Changing a nanobody against a UPF0102 protein from Aquificota

The target is the UPF0102 protein EYP82_06260 from Aquificota, possibly a single domain of it. The site considered here comprises helical residues I76, A79, K80, L83 and K84, strand residues K42, E92, I93 and F95, and loop residues D45, N87 to E91, L114 and E115, numbered along the following sequence.

Target sequence: MNKRKIGIQKENLAVNYLKNKGYKIIKQNFYTKYGEIDIIAKNKDTLVFIEVRSKSYNKFGTPEETINKTKQRKIINTAKIFLKNYNLDFEEIRFDVIAIFEENINHIENAFHLE

The binder is a 123-residue nanobody, numbered sequentially rather than by an antibody scheme.

Starting sequence: QVQLQESGGGLVQAGGSLRLTCALSERIASMPIMGWFRQPPGKEREFVASLFGSEFFIHYTDSVKGRFTISRDNAENTLYLQMNSLKTEDTAVYYCAAARRFRLEDPEYYDYWGQGTQVTVSS

The predicted pose of the binder on its target:
């Protein structure tokens, strides 16, 4: 199975997980020249920008679920473009990670914060 | 009750600059959405600029882009509007506003308003 097909399977798992948790999916695969966001969803009054990734582990076998600063900046800049082009209302924003290994999902809420 | 008070308005010649200040009675960090609106003579109140978070998202109406800058200072508990290259059509009463629910340019989503400060731009 090629990398693109595996990525589609992981994104579909994340979407189904989010829907079962009561999220409304607003947009998938939002691309800009500055970056991309895998899933944009709304949970009640919170607009959530979600990165879907495979689980990873450092060389000591402990989980690495953080997003490096370069990736964070790309997601933030892409979210700003989304907000300028879509007239949504919300009370809060949040940046989440959904880490998937096989079919096991780890949903990290507030994976990083605005500075 | 949250109170907002604008200052810094006045008379200025076209091409000049003014800086408006909005002082809050409570901690500005507890107000995620802050904005500036204006009411030109004989017109409805219109959106000027908004800020969400600590400058995460800043939005300007097209007519002020590149000339106006919205910012906030959490330590001084203030919101600012720096207005450069002023034009006569910028003449208006300027209002500071705050909200807990964001919707791009919609004044109905702002819960707290200042009294306004007059800006007059002469040719």
């Amino acid at each position: 199975m090629n990398k693109r097909k595996i990525g589609i399977q992981k994104e579909n798992l994340a979407v189904n997980y989010l829907k079962n948790k009561g999220y409304k999916i607003i947009k998938q695969n939002f691309y800009t020249k500055y970056g991309e966001i895998d899933i944009i969803a709304k949970n009640k009054d919170t607009l959530v920008f979600i990165e879907v990734r495979s689980k990873s582990y450092n060389k000591f076998g402990t989980p690495e679920e953080t997003i490096n600063k370069t990736k964070q900046r790309k997601i933030i800049n892409t979210a700003k473009i989304f907000l300028k082009n879509y007239n949504l209302d919300f009370e809060e924003i949040r940046f989440d990670v959904i880490a998937i290994f096989e079919e096991n999902i780890n949903h990290i809420e507030n994976a990083f914060h605005l500075e | 009750q949250v109170q907002l008070q604008e200052s810094g308005g006045g008379l200025v010649q076209a091409g000049g600059s003014l800086r408006l200040t909005c002082a809050l009675s409570e901690r500005i960090a507890s107000m995620p959405i802050m904005g500036w609106f204006r009411q030109p003579p004989g017109k409805e109140r219109e959106f000027v600029a908004s800020l969400f978070g600590s400058e995460f998202f800043i939005h300007y109406t097209d007519s002020v882009k590149g000339r106006f800058t919205i910012s906030r200072d959490n330590a001084e508990n203030t919101l600012y509007l720096q207005m450069n290259s002023l034009k006569t059509e910028d003449t208006a009463v300027y209002y500071c506003a705050a909200a807990r629910r964001f919707r791009l340019e919609d004044p109905e989503y702002y819960d707290y308003w200042g009294q306004g400060t007059q800006v007059t731009v002469s040719s």

All structures and binding effects described here are computed, not measured. Each design is made from, and compared with, the best so far, called the incumbent. Residue numbers from here on are the binder's unless marked as the target's.

The first design introduces P32S+G53R+H59W+Y109L into the starting nanobody, which has no reliable pose from which to read contacts. Predicted affinity increases, and all four changes are carried forward. In CDR1, S32 hydrogen-bonds to the backbone of target E91. In CDR2, R53 forms a salt bridge with target E92, and W59 lies against target K80, L83 and K84, while L109 in CDR3 makes no lasting contact. The broad tryptophan ring plausibly suits the leucine and the aliphatic stems of the lysines, although no change is isolated.

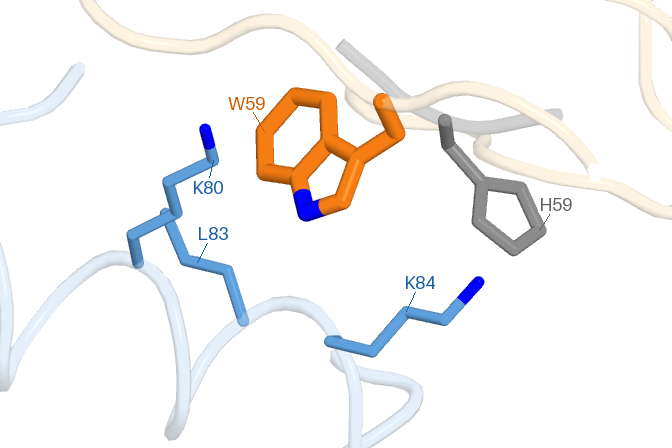
H59W beside target K80, L83 and K84, with the old side chain gray, the new one orange and target residues blue. The close-ups each come from a single predicted structure, whose polar contacts are dashed; some don't hold up in repeat predictions, and the text doesn't count them.

The next design is R53E+S54Y+L104F+E105D. In the incumbent, R53 pairs with target E92, S54 touches target L114, and the CDR3 residues L104 and E105 meet target K84 by packing and a salt bridge, respectively. The variant is expected to be a weaker binder. E53 now rests on target I93 and L114, F104 stays on target K84, and Y54 and D105 have no stable partners. Aspartate may be too short to reach the lysine, and binder K65 also comes near that like charge.

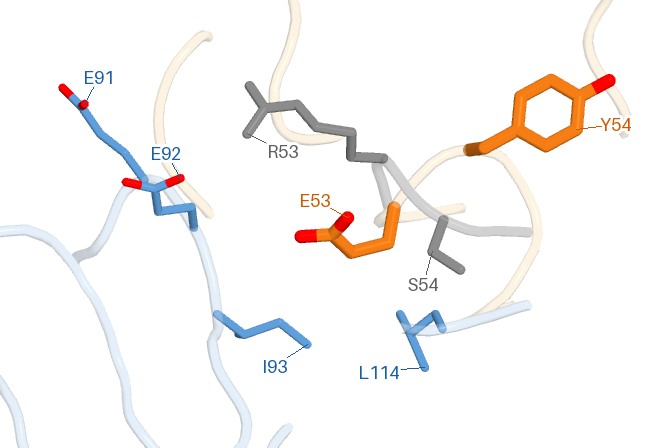
R53E and S54Y with target E91, E92, I93 and L114.

R53S+S54N+F57Y+L104V revisits three of those positions and adds F57 in CDR2, whose ring packs against target I76, A79, K80, L83, I93, F95 and L114. The combination is predicted to destabilize the complex greatly, and no dependable pose emerges. One possible cause is the tyrosine hydroxyl, which would be costly to bury in such a hydrophobic patch.

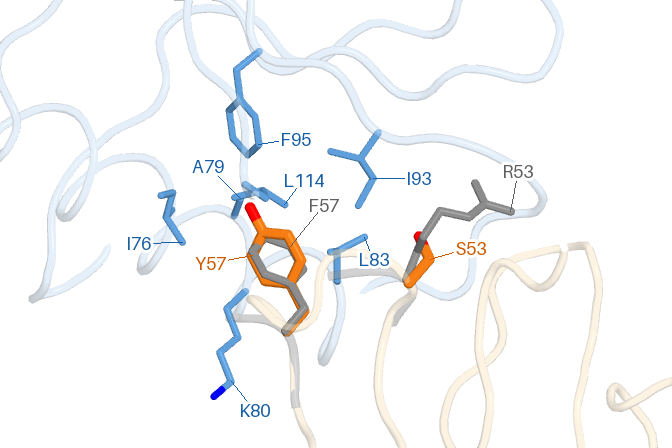
F57Y and R53S laid onto the incumbent's pose, with target I76, A79, K80, L83, I93, F95 and L114.

F52S+R53F replaces a CDR2 ring that rests on target F90 and I93, together with the arginine paired with target E92. Predicted affinity decreases, and the binder's placement becomes uncertain. Serine probably cannot cover the nonpolar surface under F52, and a ring one position along may be no substitute.

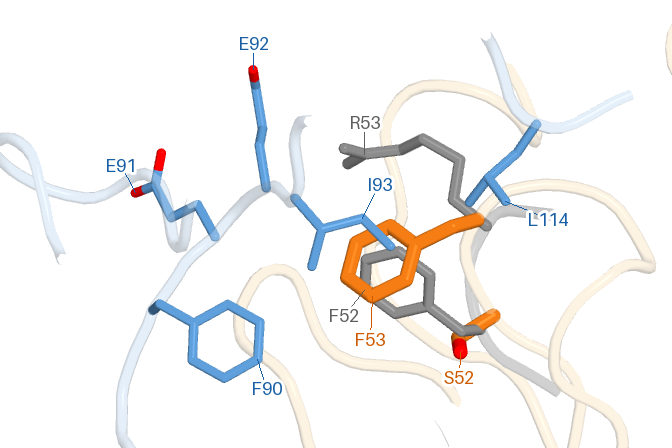
R53F and F52S near target F90, E91, E92, I93 and L114.

F52I+F56Q+R101I alters F52 again, along with F56, which touches target L114, and R101 in CDR3. This arginine lies near the like charge of target K42 but forms salt bridges with target D45, D89 and E91, hydrogen-bonds to the backbone of target D89 and packs against target F90. A much weaker binder is expected, with no clear pose. Isoleucine offers the acidic cluster neither charge nor side-chain hydrogen bonds, a likely cost alongside the loss of two aromatic rings.

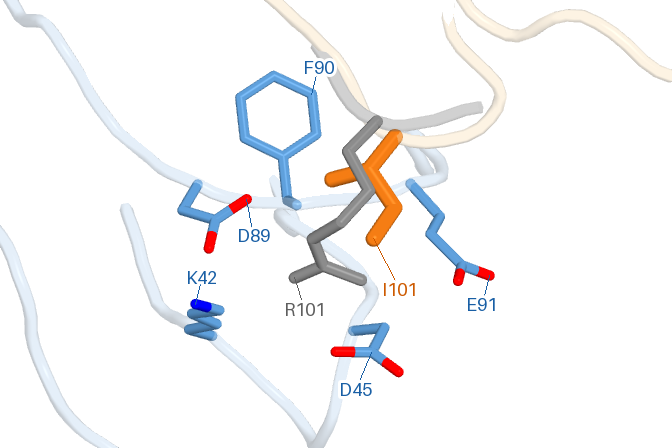
R101I laid onto the incumbent's pose, with target K42, D45, D89, F90 and E91.

R100V+R103Q+L104F+E105K is confined to CDR3, where R100 grazes target E91, R103 pairs with target D89, and L104 and E105 engage target K84. These changes are predicted to destabilize the complex. V100 and F104 keep much the same contacts as their predecessors, but Q103 only brushes target N87 and D89, and K105 finds no regular partner. The lost salt bridges offer the simplest explanation.

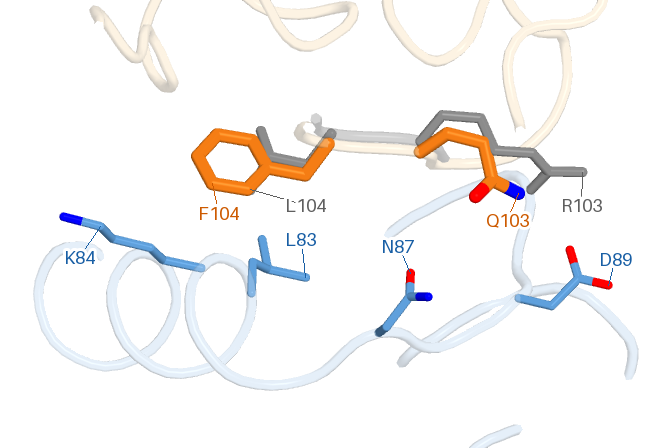
L104F and R103Q with target L83, K84, N87 and D89.

I28S+W59H changes a CDR1 residue with no persistent target contact and restores histidine where tryptophan covers target K80, L83 and K84. Predicted affinity decreases sharply, and the pose is no longer well defined. The smaller, more polar ring probably covers the helix poorly, though I28 could matter indirectly through the shape of its loop.

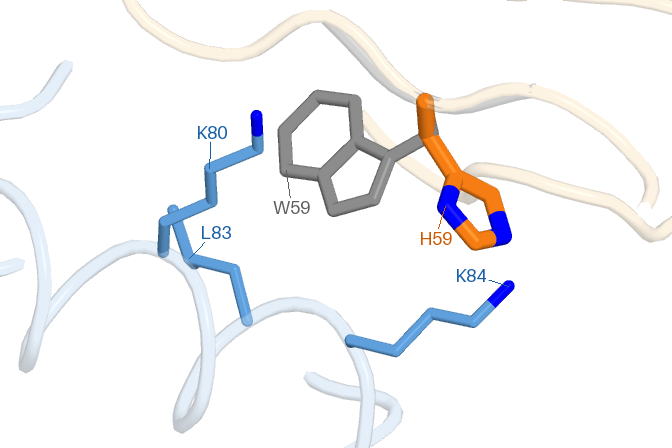
W59H laid onto the incumbent's pose, with target K80, L83 and K84.

S32D+F52L+R101G+L104N spans all three CDRs, affecting the hydrogen bond to the backbone of target E91, the packing on target F90, I93 and K84, and the arginine in the acidic cluster. The result is expected to be a far weaker binder, and it cannot be placed reliably. Adding a negative charge while removing a positive one seems ill suited to this acidic loop, but the nonpolar contacts may contribute too.

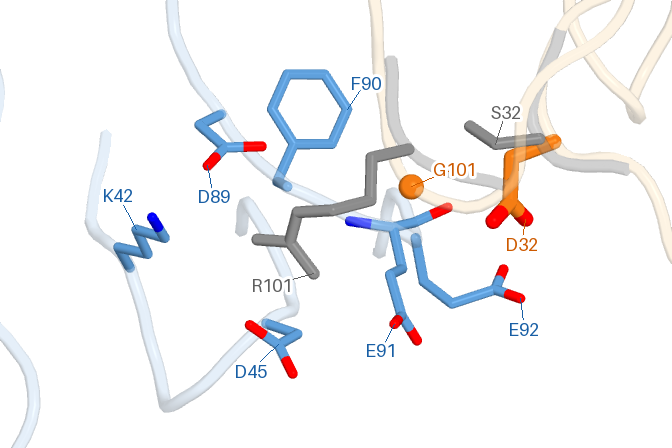
R101G and S32D laid onto the incumbent's pose, with target K42, D45, D89, F90, E91 and E92.

F52Y+R53P returns to the ring on target F90 and I93 and the salt bridge with target E92. Predicted affinity is essentially unchanged, and the incumbent stays. Y52 packs on target I93 and hydrogen-bonds to its backbone, P53 makes no sustained contact, and E55 gains packing on target H113. Either the salt bridge is worth little or the new contacts compensate for it.

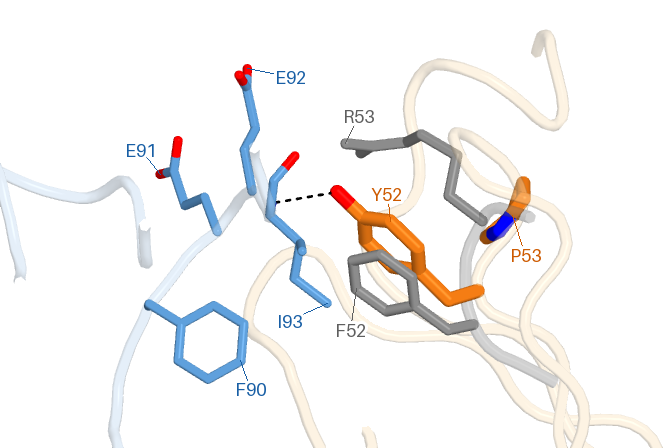
F52Y and R53P with target F90, E91, E92 and I93.

F52Y+F57L+R101P+F102L combines that tyrosine with changes to F57 in the hydrophobic patch, R101 among the acids, and F102, a CDR3 residue that packs on target L83 and F90 and shares a backbone hydrogen bond with the latter. This set is predicted to destabilize the complex severely, leaving no trustworthy pose. Since Y52 has already been accommodated, suspicion falls on the others: leucines fill less space than the rings, and proline removes a charge while constraining the backbone.

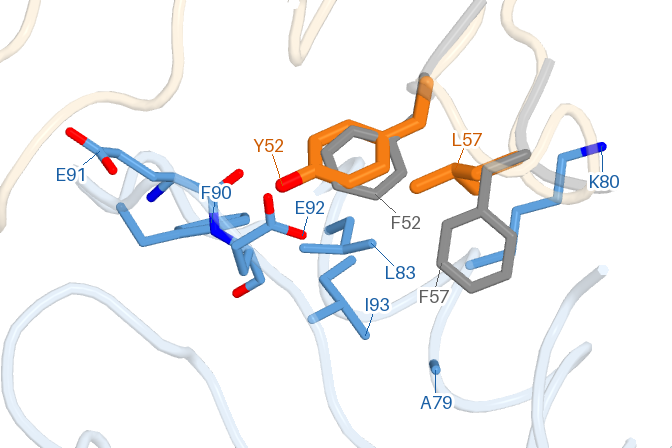
F57L and F52Y laid onto the incumbent's pose, with target A79, K80, L83, F90, E91, E92 and I93.

S32Q+E105K lengthens the residue bonded to the backbone of target E91 and reverses the charge paired with target K84. A weaker binder is expected. Q32 keeps the hydrogen bond and adds packing on target E91, whereas K105 scarcely meets target K84. The charge reversal is therefore the more probable cause, consistent with the earlier designs that lose this salt bridge.

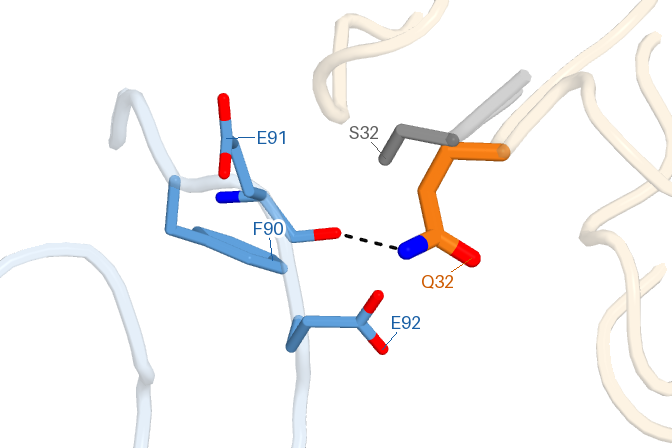
S32Q beside target F90, E91 and E92.

R53S+I58T removes the arginine paired with target E92 and changes a CDR2 residue whose backbone hydrogen-bonds to target K80. Predicted affinity increases greatly, and this design becomes the incumbent. T58 keeps the backbone bond, and S53 has no steady partner. Nearby, F52 gains target L83, and S54 packs on target I93 and bonds to its backbone, while F56 leaves target L114. The changed residues' own contacts do not explain the gain, which may come from CDR2 settling differently.

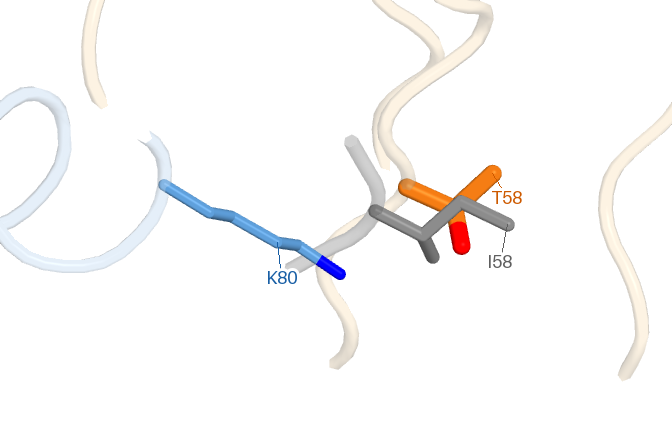
I58T beside target K80.

E55S+F57Y+W59H acts on this new incumbent, in which E55 packs on target I93, F95, H113 and L114 and hydrogen-bonds to target H113 and the backbone of target L114. F57 still occupies the hydrophobic patch, and W59 covers target K80 and L83. The design is expected to be a much weaker binder, and its pose is unresolved. Both ring changes have appeared in earlier steep declines, so they may suffice to explain this one.

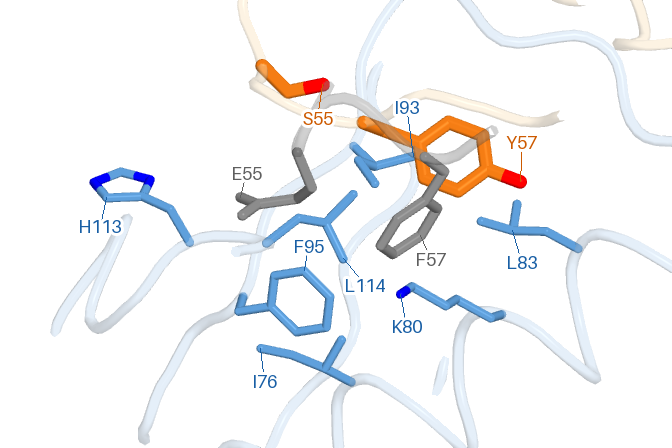
F57Y and E55S with target I76, K80, L83, I93, F95, H113 and L114.

E55S+T58I removes the same glutamate contacts and restores isoleucine at the position bonded to target K80. A large decrease in affinity is predicted, again without a settled pose. Threonine may support a favorable CDR2 conformation, but this pair cannot separate its role from that of E55.

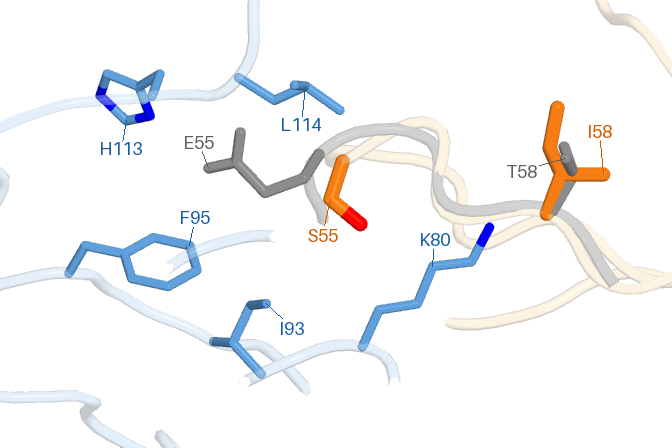
E55S and T58I laid onto the incumbent's pose, with target K80, I93, F95, H113 and L114.

I33T+S53R+E55S changes I33 in CDR1 and S53, neither in regular contact with the target, and once more shortens the glutamate lying against target H113 and L114. The changes are predicted to stabilize the complex, and all three enter the incumbent. T33 and S55 make no lasting contacts, and R53 only skims target E92. F56, however, gains target I76 and L114 and F57 gains target A79, while S54 loses target I93 and F52 loses target E92. Better seating of the rings may outweigh these losses. E55 is dispensable in this setting, which points toward T58I as the cost in the preceding design.

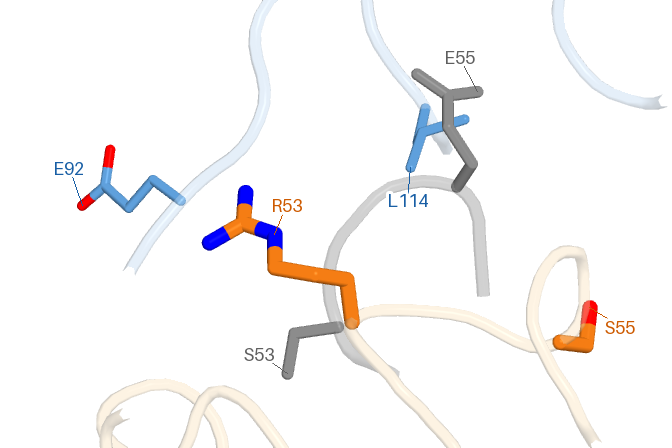
E55S and S53R with target E92 and L114, the previous binder laid onto the new pose.

S32A+T58S+F102Q removes the hydroxyl bonded to the backbone of target E91, trims the residue whose backbone meets target K80, and replaces the ring on target L83 and F90. Predicted affinity decreases steeply, and no reliable pose remains. A polar glutamine seems a poor match for that nonpolar surface, although either smaller change could add to the loss.

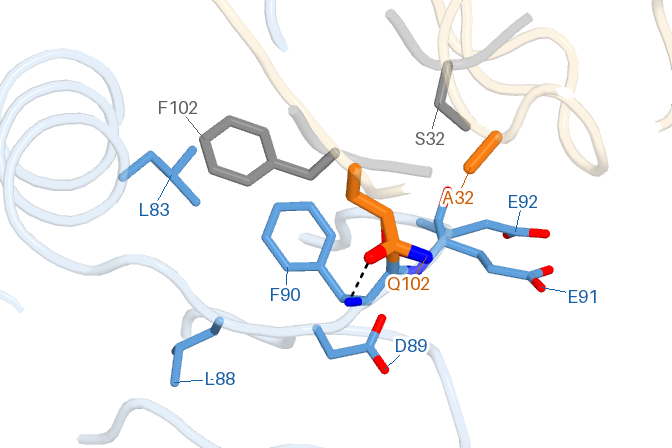
F102Q and S32A with target L83, L88, D89, F90, E91 and E92.

The best design overall is thus the one made by I33T+S53R+E55S, which differs from the start by P32S+I33T+G53R+E55S+I58T+H59W+Y109L. It has a confidently modelled interface and is expected to be a far stronger binder than the starting nanobody.

Final sequence: QVQLQESGGGLVQAGGSLRLTCALSERIASMSTMGWFRQPPGKEREFVASLFRSSFFTWYTDSVKGRFTISRDNAENTLYLQMNSLKTEDTAVYYCAAARRFRLEDPELYDYWGQGTQVTVSS

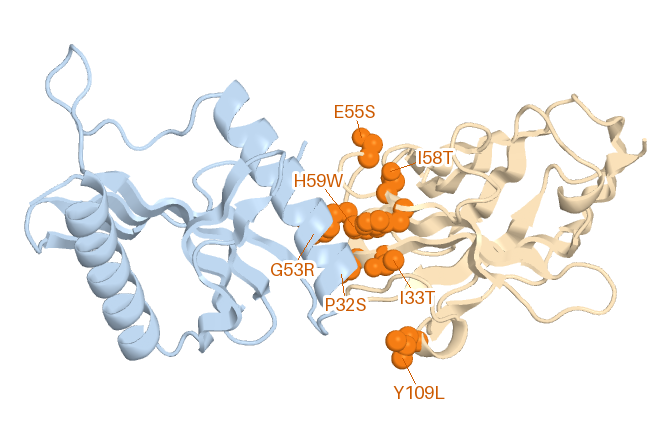
The final complex, with the target pale blue, the binder pale orange and side chains that differ from the start as orange spheres.

For this target, the predictions favor aromatic coverage of the nonpolar surface, bordered by complementary charges. That means phenylalanine at 57 in the patch around target I76, A79, L83 and I93, with F56 beside it on target I76 and L114. It also means tryptophan at 59 on the helix, phenylalanine at 102 on target L83 and F90, and phenylalanine or perhaps tyrosine at 52 against target I93. R101 and R103 suit the acidic region around target D45 and D89, while L104 and E105 suit target K84. Threonine is favored at 58, and a neutral hydrogen-bond donor such as serine at 32. Positions 53 and 55 need not make strong contacts themselves.

Because the changes come in groups, these preferences remain inferences. With that caveat, the predictions argue against making the central rings smaller or more polar, replacing the arginines that face the acidic loop, and shortening or reversing the charge of the glutamate opposite target K84.